# A helical binder against a bacterial cytochrome c

How does a small protein cover an oily patch that is ringed with charges? Our target, a bacterial cytochrome c, presents methionines and phenylalanines among acidic and basic side chains, and a binder has to accommodate both chemistries. Every structure and outcome here is inferred by computation rather than observed.

The target sequence: MRKFLLLAMTVVLVFGGVSYEKADKQQRMWILECQDAVKDRLKDANSAKFKNVFYSKSGGVHMTCGEVNSKNSFGGYAGNVRFISAGKPDMTFFENEVSDFQNLWDKFCK

The starting binder, of 80 residues: QLLAEEIEKQFDILFEDAKKKGNISAVISFIFQYYPAFESLKEPPDDDDDDDYDYEYELFEKIFKRMAKKLRKLLKKKNQ

Computed backbone of the complex, before any changes:
């Protein structure tokens, strides 16, 4: 009984733990990749401050959604701007560059 | 008829309509919906090399680069 219970717990922890940890790691790596893509689009990438960053699949595709604030050409922070990223700078879009950005947010970030 | 060519045809129709109406989110949404399928073609199947996958990947990549470039030019013109 004791050895069977330990084996059953070990099997559950290994399969459940490995599967969960791999998926969680992939989501964290996706977020980091998208944050790098966001930084590549910024004037002052090193000043970037991220807020409310999260993984989303609500549009059927993997996205990172969030807000970023960075220094402008005057050296000041102008406030958080929403972004959506699909992992590449060319596939990263900011609220201030897309006039109907809310439509993207509603589809891919909610 | 190749799926990639049909996708670009539909993109061009949507892109021209979006330029007239200012509906940029529709263009971006179209690209987002198809981009992951294209990315999955970059990595060959685990169990073999498939020349059809390599050819399809190259075709999709060319089309995707063209679509992205058109979108970026439109966004830059609106900022000028």
């Amino acid at each position: 009984m004791r050895k069977f219970l330990l084996l059953a717990m070990t099997v559950v922890l290994v399969f459940g733990g490995v599967s969960y940890e791999k998926a969680d790691k992939q989501q964290r790596m996706w977020i980091l990749e998208c944050q790098d893509a966001v930084k590549d689009r910024l004037k002052d990438a090193n000043s970037a401050k991220f807020k409310n960053v999260f993984y989303s699949k609500s549009g059927g595709v993997h996205m990172t959604c969030g807000e970023v604030n960075s220094k402008n050409s005057f050296g000041g922070y102008a406030g958080n701007v929403r972004f959506i990223s699909a992992g590449k700078p060319d596939m990263t879009f900011f609220e201030n560059e897309v006039s109907d950005f809310q439509n993207l947010w509603d589809k891919f970030c909610k | 008829q190749l799926l990639a060519e049909e996708i670009e045809k539909q993109f061009d129709i949507l892109f021209e309509d979006a330029k007239k109406k200012g509906n940029i989110s529709a263009v971006i949404s179209f690209i987002f919906q198809y981009y992951p399928a294209f990315e999955s073609l970059k990595e060959p199947p685990d169990d073999d090399d498939d020349d059809d996958y390599d050819y399809e990947y190259e075709l999709f990549e060319k089309i995707f680069k063209r679509m992205a470039k058109k979108l970026r030019k439109l966004l830059k013109k609106k900022n000028q």

The binder's second helix lies across the patch, with its third helix alongside. We make each variant from the best design so far, the incumbent, and judge it against that design. Replacements are always in the binder.

## The central patch and its surroundings

We begin with phenylalanine 32 to tyrosine. Phe32, on the second helix, sits among the target's Met63, Ile84, Ala86, Met91, Phe93 and Phe108. The predicted interface is about as good as the incumbent's, so Phe32 stays. Tyrosine keeps those neighbors and hydrogen-bonds to the backbone of Met91, which may just repay the cost of burying a hydroxyl.

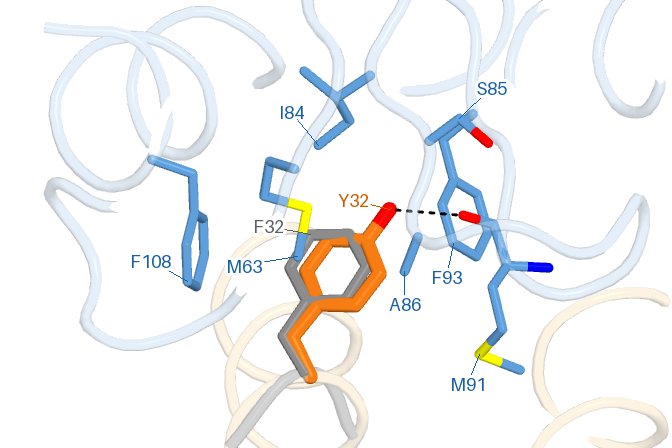
Phenylalanine 32 to tyrosine near target Met63, Met91 and Phe93, with the old binder overlaid on the new pose, the old side chain gray, the new one orange and target residues blue. Dashes in these pictures mark polar contacts in a single prediction; the text counts only contacts that most of the models share.

Now take lysine 19 to valine, on the first helix, where the lysine has no steady target contact. The interaction is predicted to suffer. Valine makes no steady contact either, yet binder Arg72 loses its hydrogen bonds to the backbone of target Pro89 and Asp90. The contacts do not explain this distant effect.

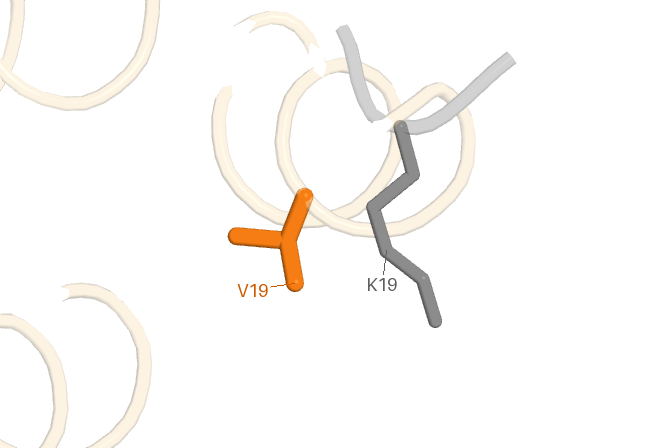
Lysine 19 to valine, overlaid on the new pose, with no target residue close enough to draw.

One variant combines isoleucine 31 to valine, phenylalanine 32 to tryptophan, glutamine 33 to valine and proline 36 to threonine. On the target, Ile31 touches Met91, Phe32 fills the patch, Gln33 grazes its rim and Pro36 meets Val61. Modeling suggests that the binder loses affinity. It docks differently, with Trp32 out by target Val61, His62 and Ala86, and Thr36 without a steady partner. Tryptophan may be too large, but we cannot separate the four effects.

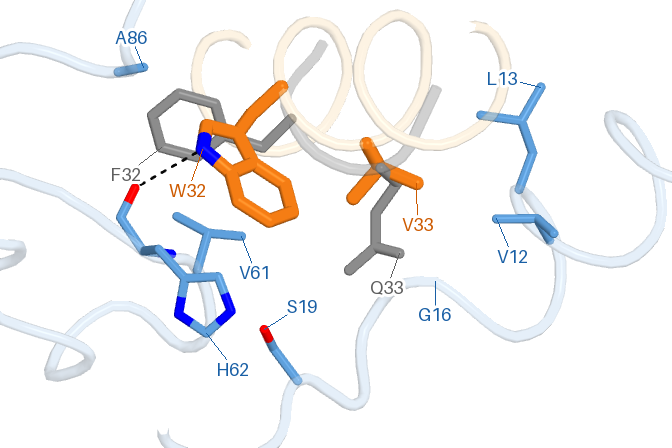
Phenylalanine 32 to tryptophan and glutamine 33 to valine, overlaid on the new pose, with target Val61, His62 and Ala86.

What about phenylalanine 32 to histidine, a smaller ring in the same nonpolar surroundings? The modelled interface is worse than the incumbent's. The pose shifts, His32 rests only on target Val61, and binder Ser25 loses its hydrogen bonds to target Asp100. This polar ring probably suits the patch poorly.

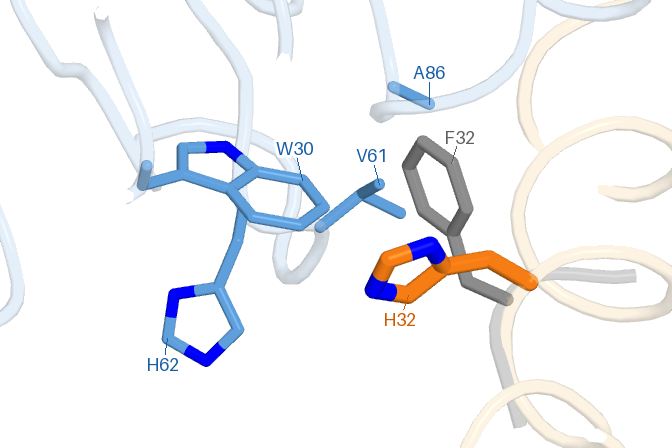
Phenylalanine 32 to histidine, overlaid on the new pose, with target Val61, His62 and Ala86.

## The start of the second helix and its flanks

Asparagine 23 to leucine alters the loop before the helix, where Asn23 just brushes target Asp100. The predicted interaction is essentially unaffected, and we keep asparagine. Leucine is equally peripheral, so it presumably buries little.

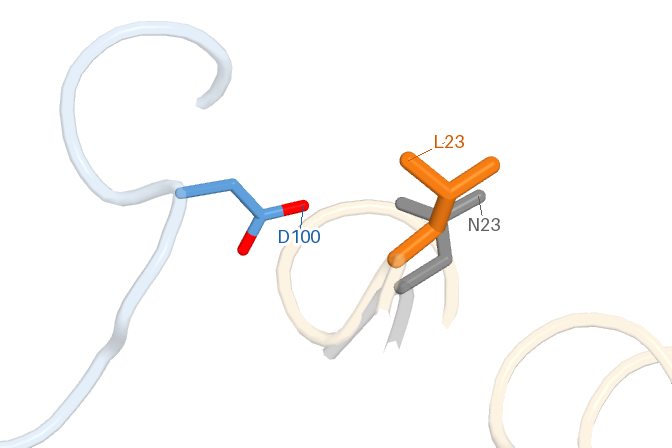
Asparagine 23 to leucine beside target Asp100.

Next come leucine 2 to glutamate, aspartate 17 to glutamate, serine 29 to alanine and tyrosine 35 to histidine, together. The first two sit on the first helix, without steady target contacts. Ser29 hydrogen-bonds to target Lys107 and touches Phe108, while Tyr35 lies against target Lys88 and Met91. In the model, the binder loses affinity. The glutamates find no partner, Ala29 retains only Phe108, and His35 only Met91. Either lost contact could matter, but this variant isolates neither.

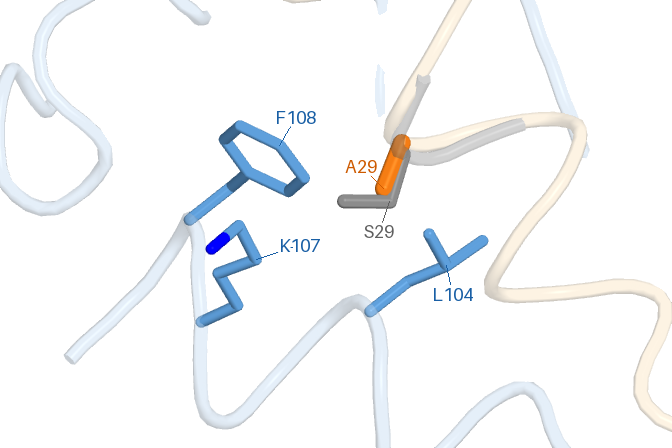
Serine 29 to alanine with target Leu104, Lys107 and Phe108.

Consider isoleucine 28 to phenylalanine. Ile28 nestles against the target's Phe93, Val98 and Leu104. The interface is likely worse than the incumbent's. The ring trades Val98 for Phe108, the pose shifts, and binder Ser25 again lets go of target Asp100. Extra bulk seems to push the helix out of place.

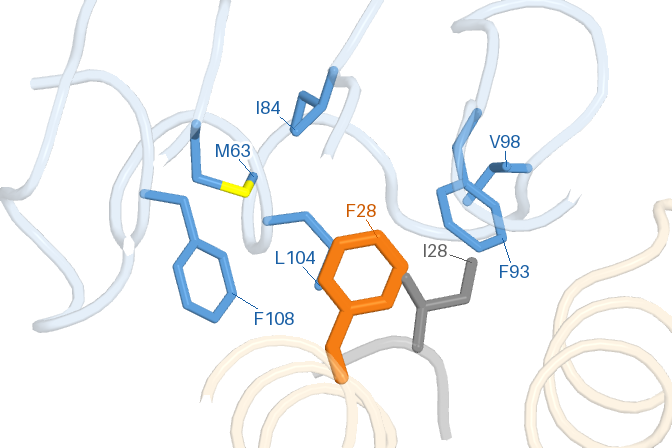
Isoleucine 28 to phenylalanine among target Phe93, Val98, Leu104 and Phe108.

With serine 25 to aspartate, we replace a residue that hydrogen-bonds to target Asp100 and Asn103 and touches Leu104. The computed interaction suffers. Asp25 forms a salt bridge with target Lys107, but in a shifted pose where binder Ile28 leaves target Phe93 and Val98. Repulsion from Asp100 is a plausible cause, and the new ion pair apparently cannot compensate.

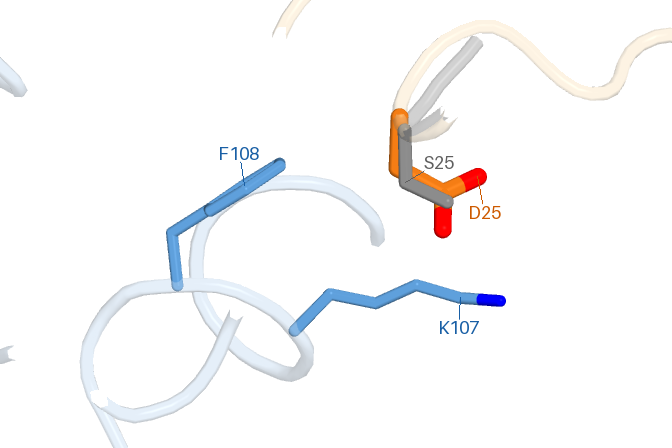
Serine 25 to aspartate, overlaid on the new pose, with target Lys107 and Phe108.

## The middle of the second helix

Isoleucine 31 to leucine changes the branching of a side chain that rests on target Met91. Modeling suggests a gain in affinity, and this variant becomes the incumbent. The partner is still Met91, so the contacts offer no explanation. Leucine may fit more comfortably, and it generally favors helices more than isoleucine does.

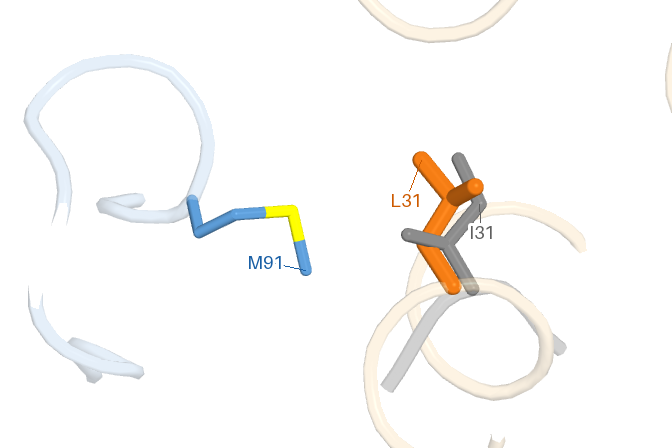
Isoleucine 31 to leucine against target Met91.

On that background we try serine 29 to alanine alone, at the position that meets target Lys107 and Phe108. The predicted interface matches the incumbent's, and serine stays. Alanine keeps Phe108 but cannot hydrogen-bond to Lys107, so that bond looks dispensable. The earlier combination containing Ala29 therefore probably owes its loss to other replacements.

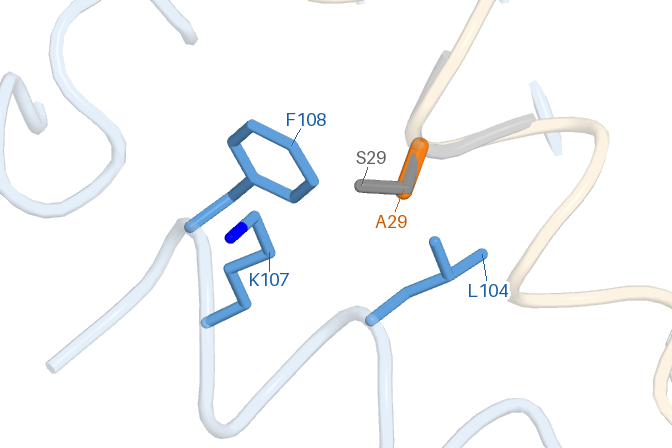
Serine 29 to alanine with target Leu104, Lys107 and Phe108.

Serine 29 to leucine puts more carbon beside the same two target residues. The interaction is expected to suffer. Leu29 touches target Leu104, Lys107 and Phe108, but binder Leu31 loses target Met91, and binder Gln33 loses a hydrogen bond to the backbone of target Gly59. Since alanine is tolerated, size is the likelier problem.

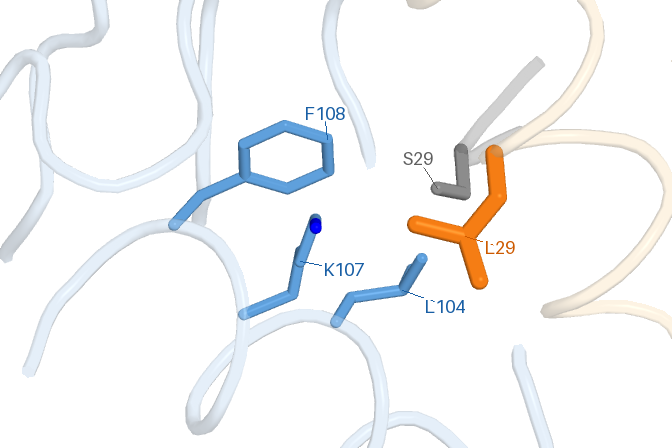
Serine 29 to leucine among target Leu104, Lys107 and Phe108.

We return to the residue seated on target Phe93, Val98 and Leu104, with isoleucine 28 to tyrosine. Modeling suggests a large loss of affinity. No reliable pose emerges, so we cannot describe new contacts. Tyrosine plausibly adds the cost of a buried hydroxyl to the crowding inferred for phenylalanine.

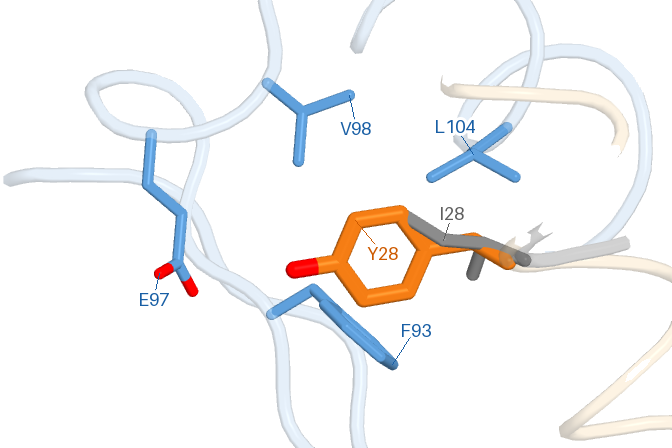
Isoleucine 28 to tyrosine, laid onto the earlier design's pose, with target Phe93, Glu97, Val98 and Leu104.

Alanine 37 to lysine lies farther along the helix, where alanine has no steady target contact. The interface is likely better than the incumbent's, and we carry Lys37 forward with Leu31. Lysine has no steady partner either. An effect on the acidic binder's overall charge is conceivable, but the contacts leave the gain unexplained.

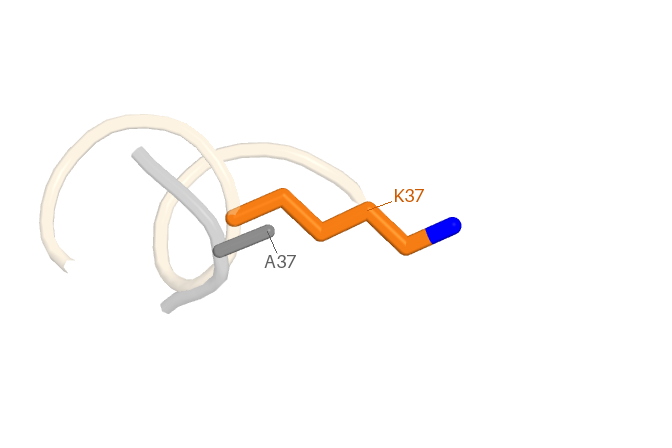
Alanine 37 to lysine, with no target residue close enough to draw.

## The patch and its bordering loops

Phenylalanine 32 to leucine removes the ring from the center of the nonpolar patch. The computed interaction is about the same, so the incumbent stands. Leucine gives up target Ile84 and Ala86 but holds Met63, Met91, Phe93 and Phe108. Aromaticity appears to be optional here.

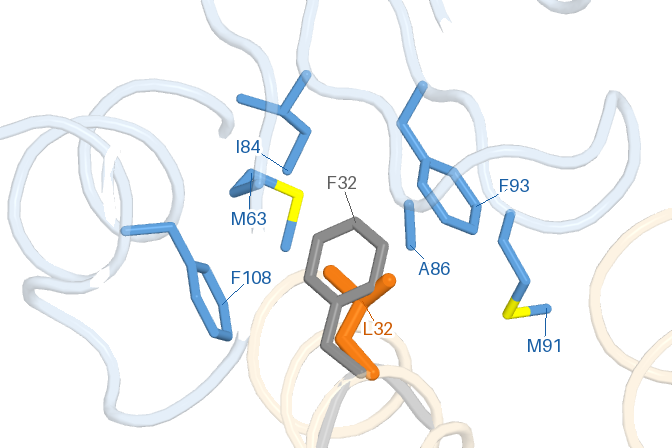
Phenylalanine 32 to leucine among target Met63, Met91, Phe93 and Phe108.

Now combine phenylalanine 32 to leucine with tyrosine 34 to glutamine, proline 36 to glutamine and arginine 72 to histidine. Phe32 occupies the patch, Tyr34 has no steady partner, and Pro36 touches target Val61. Arg72, on the third helix, forms salt bridges with target Asp90 and Glu97 and bonds to nearby backbone, but sits close to the like-charged target Arg41. Modeling suggests that the binder gains affinity, and all four replacements enter the incumbent.

Leu32 packs as it does alone, and Gln34 stays free. Gln36 keeps Val61 and adds a hydrogen bond to the backbone of target His62. His72 gives up the salt bridges and the approach to Arg41, while still touching target Phe93 and Asp90 and bonding to the latter's backbone. The new bond, reduced repulsion or a helix relieved of proline could each help, but none is isolated.

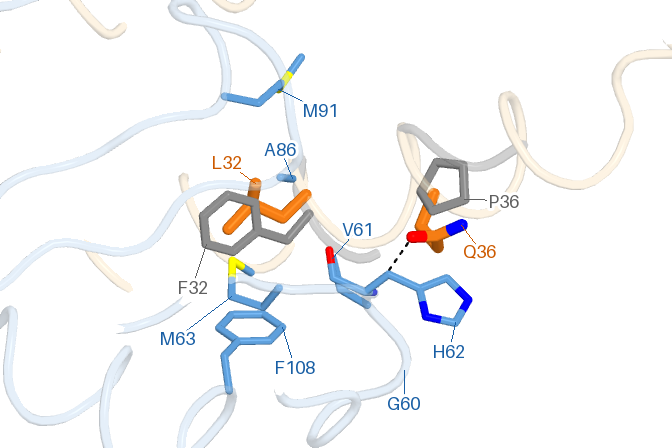
Phenylalanine 32 to leucine and proline 36 to glutamine, with target Val61, His62, Met63 and Met91.

Asparagine 23 to lysine places a positive charge where asparagine grazes target Asp100. The predicted interface is level with the incumbent's, and asparagine remains. Lysine also only grazes Asp100, with no salt bridge, so this position seems too marginal to matter much.

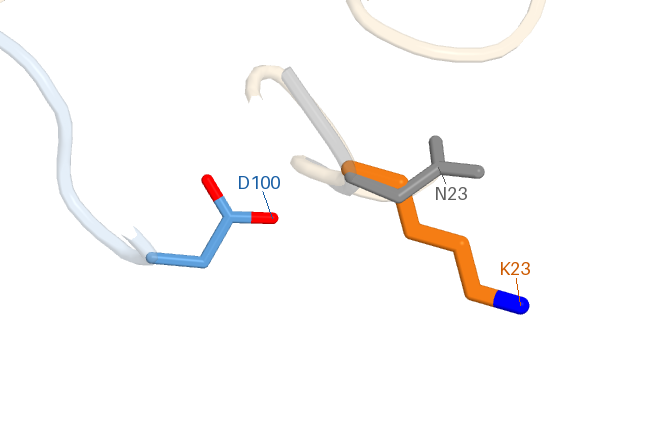
Asparagine 23 to lysine beside target Asp100.

Then we try leucine 32 to tyrosine, where leucine contacts target Met63, Met91, Phe93 and Phe108. The interaction is predicted to suffer. The pose shifts, Tyr32 moves out to target Val61 and His62, and binder Ile24 and Ser25 lose their hydrogen bonds to target Asp100. The starting design tolerates tyrosine, so the intervening replacements may leave it less room to settle.

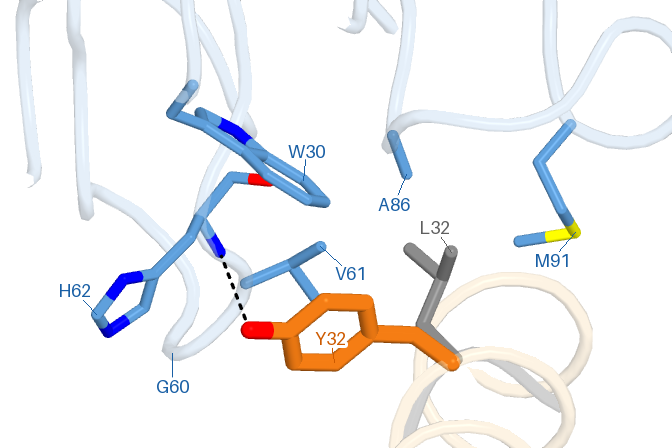
Leucine 32 to tyrosine, overlaid on the new pose, with target Val61, His62 and Met91.

## What this target asks of a binder

The best design carries Leu31, Leu32, Gln34, Gln36, Lys37 and His72. It is predicted to bind far better than the starting design, with a confidently modelled interface.

Its sequence: QLLAEEIEKQFDILFEDAKKKGNISAVISFLLQQYQKFESLKEPPDDDDDDDYDYEYELFEKIFKRMAKKLHKLLKKKNQ

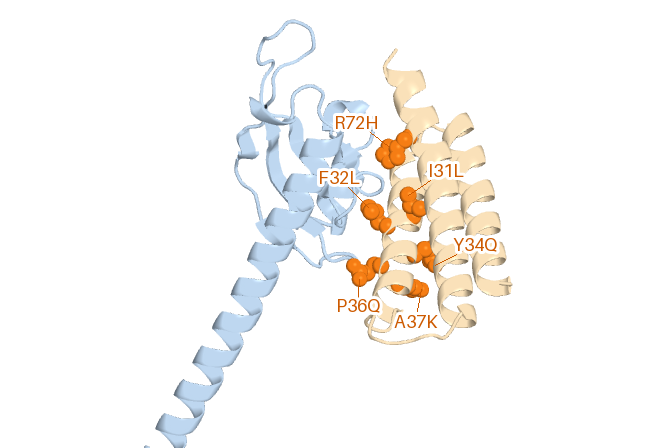
The final complex, with the target pale blue, the binder pale orange and side chains that differ from the start as orange spheres.

The predictions favor a nonpolar stripe on the binder's second helix: isoleucine at 28 against target Phe93, Val98 and Leu104, leucine at 31 on Met91, and leucine or phenylalanine at 32 in the central patch. Binder Ile24, Tyr35, Leu71 and Leu75 extend that packing, though none is tested alone.

At the edges, they favor serine at 25, bonded to target Asp100 and Asn103, and a small residue at 29. Gln36 and His72 reach the target's backbone but are supported only as part of a group, and Lys37 helps for reasons we cannot see.

They disfavor aromatic rings at 28, aspartate at 25, leucine at 29, histidine at 32 and valine at 19, while tyrosine at 32 depends on its background. Above all, the models warn against a new contact that comes at the price of displacing the helix from target Phe93, Val98 and Asp100.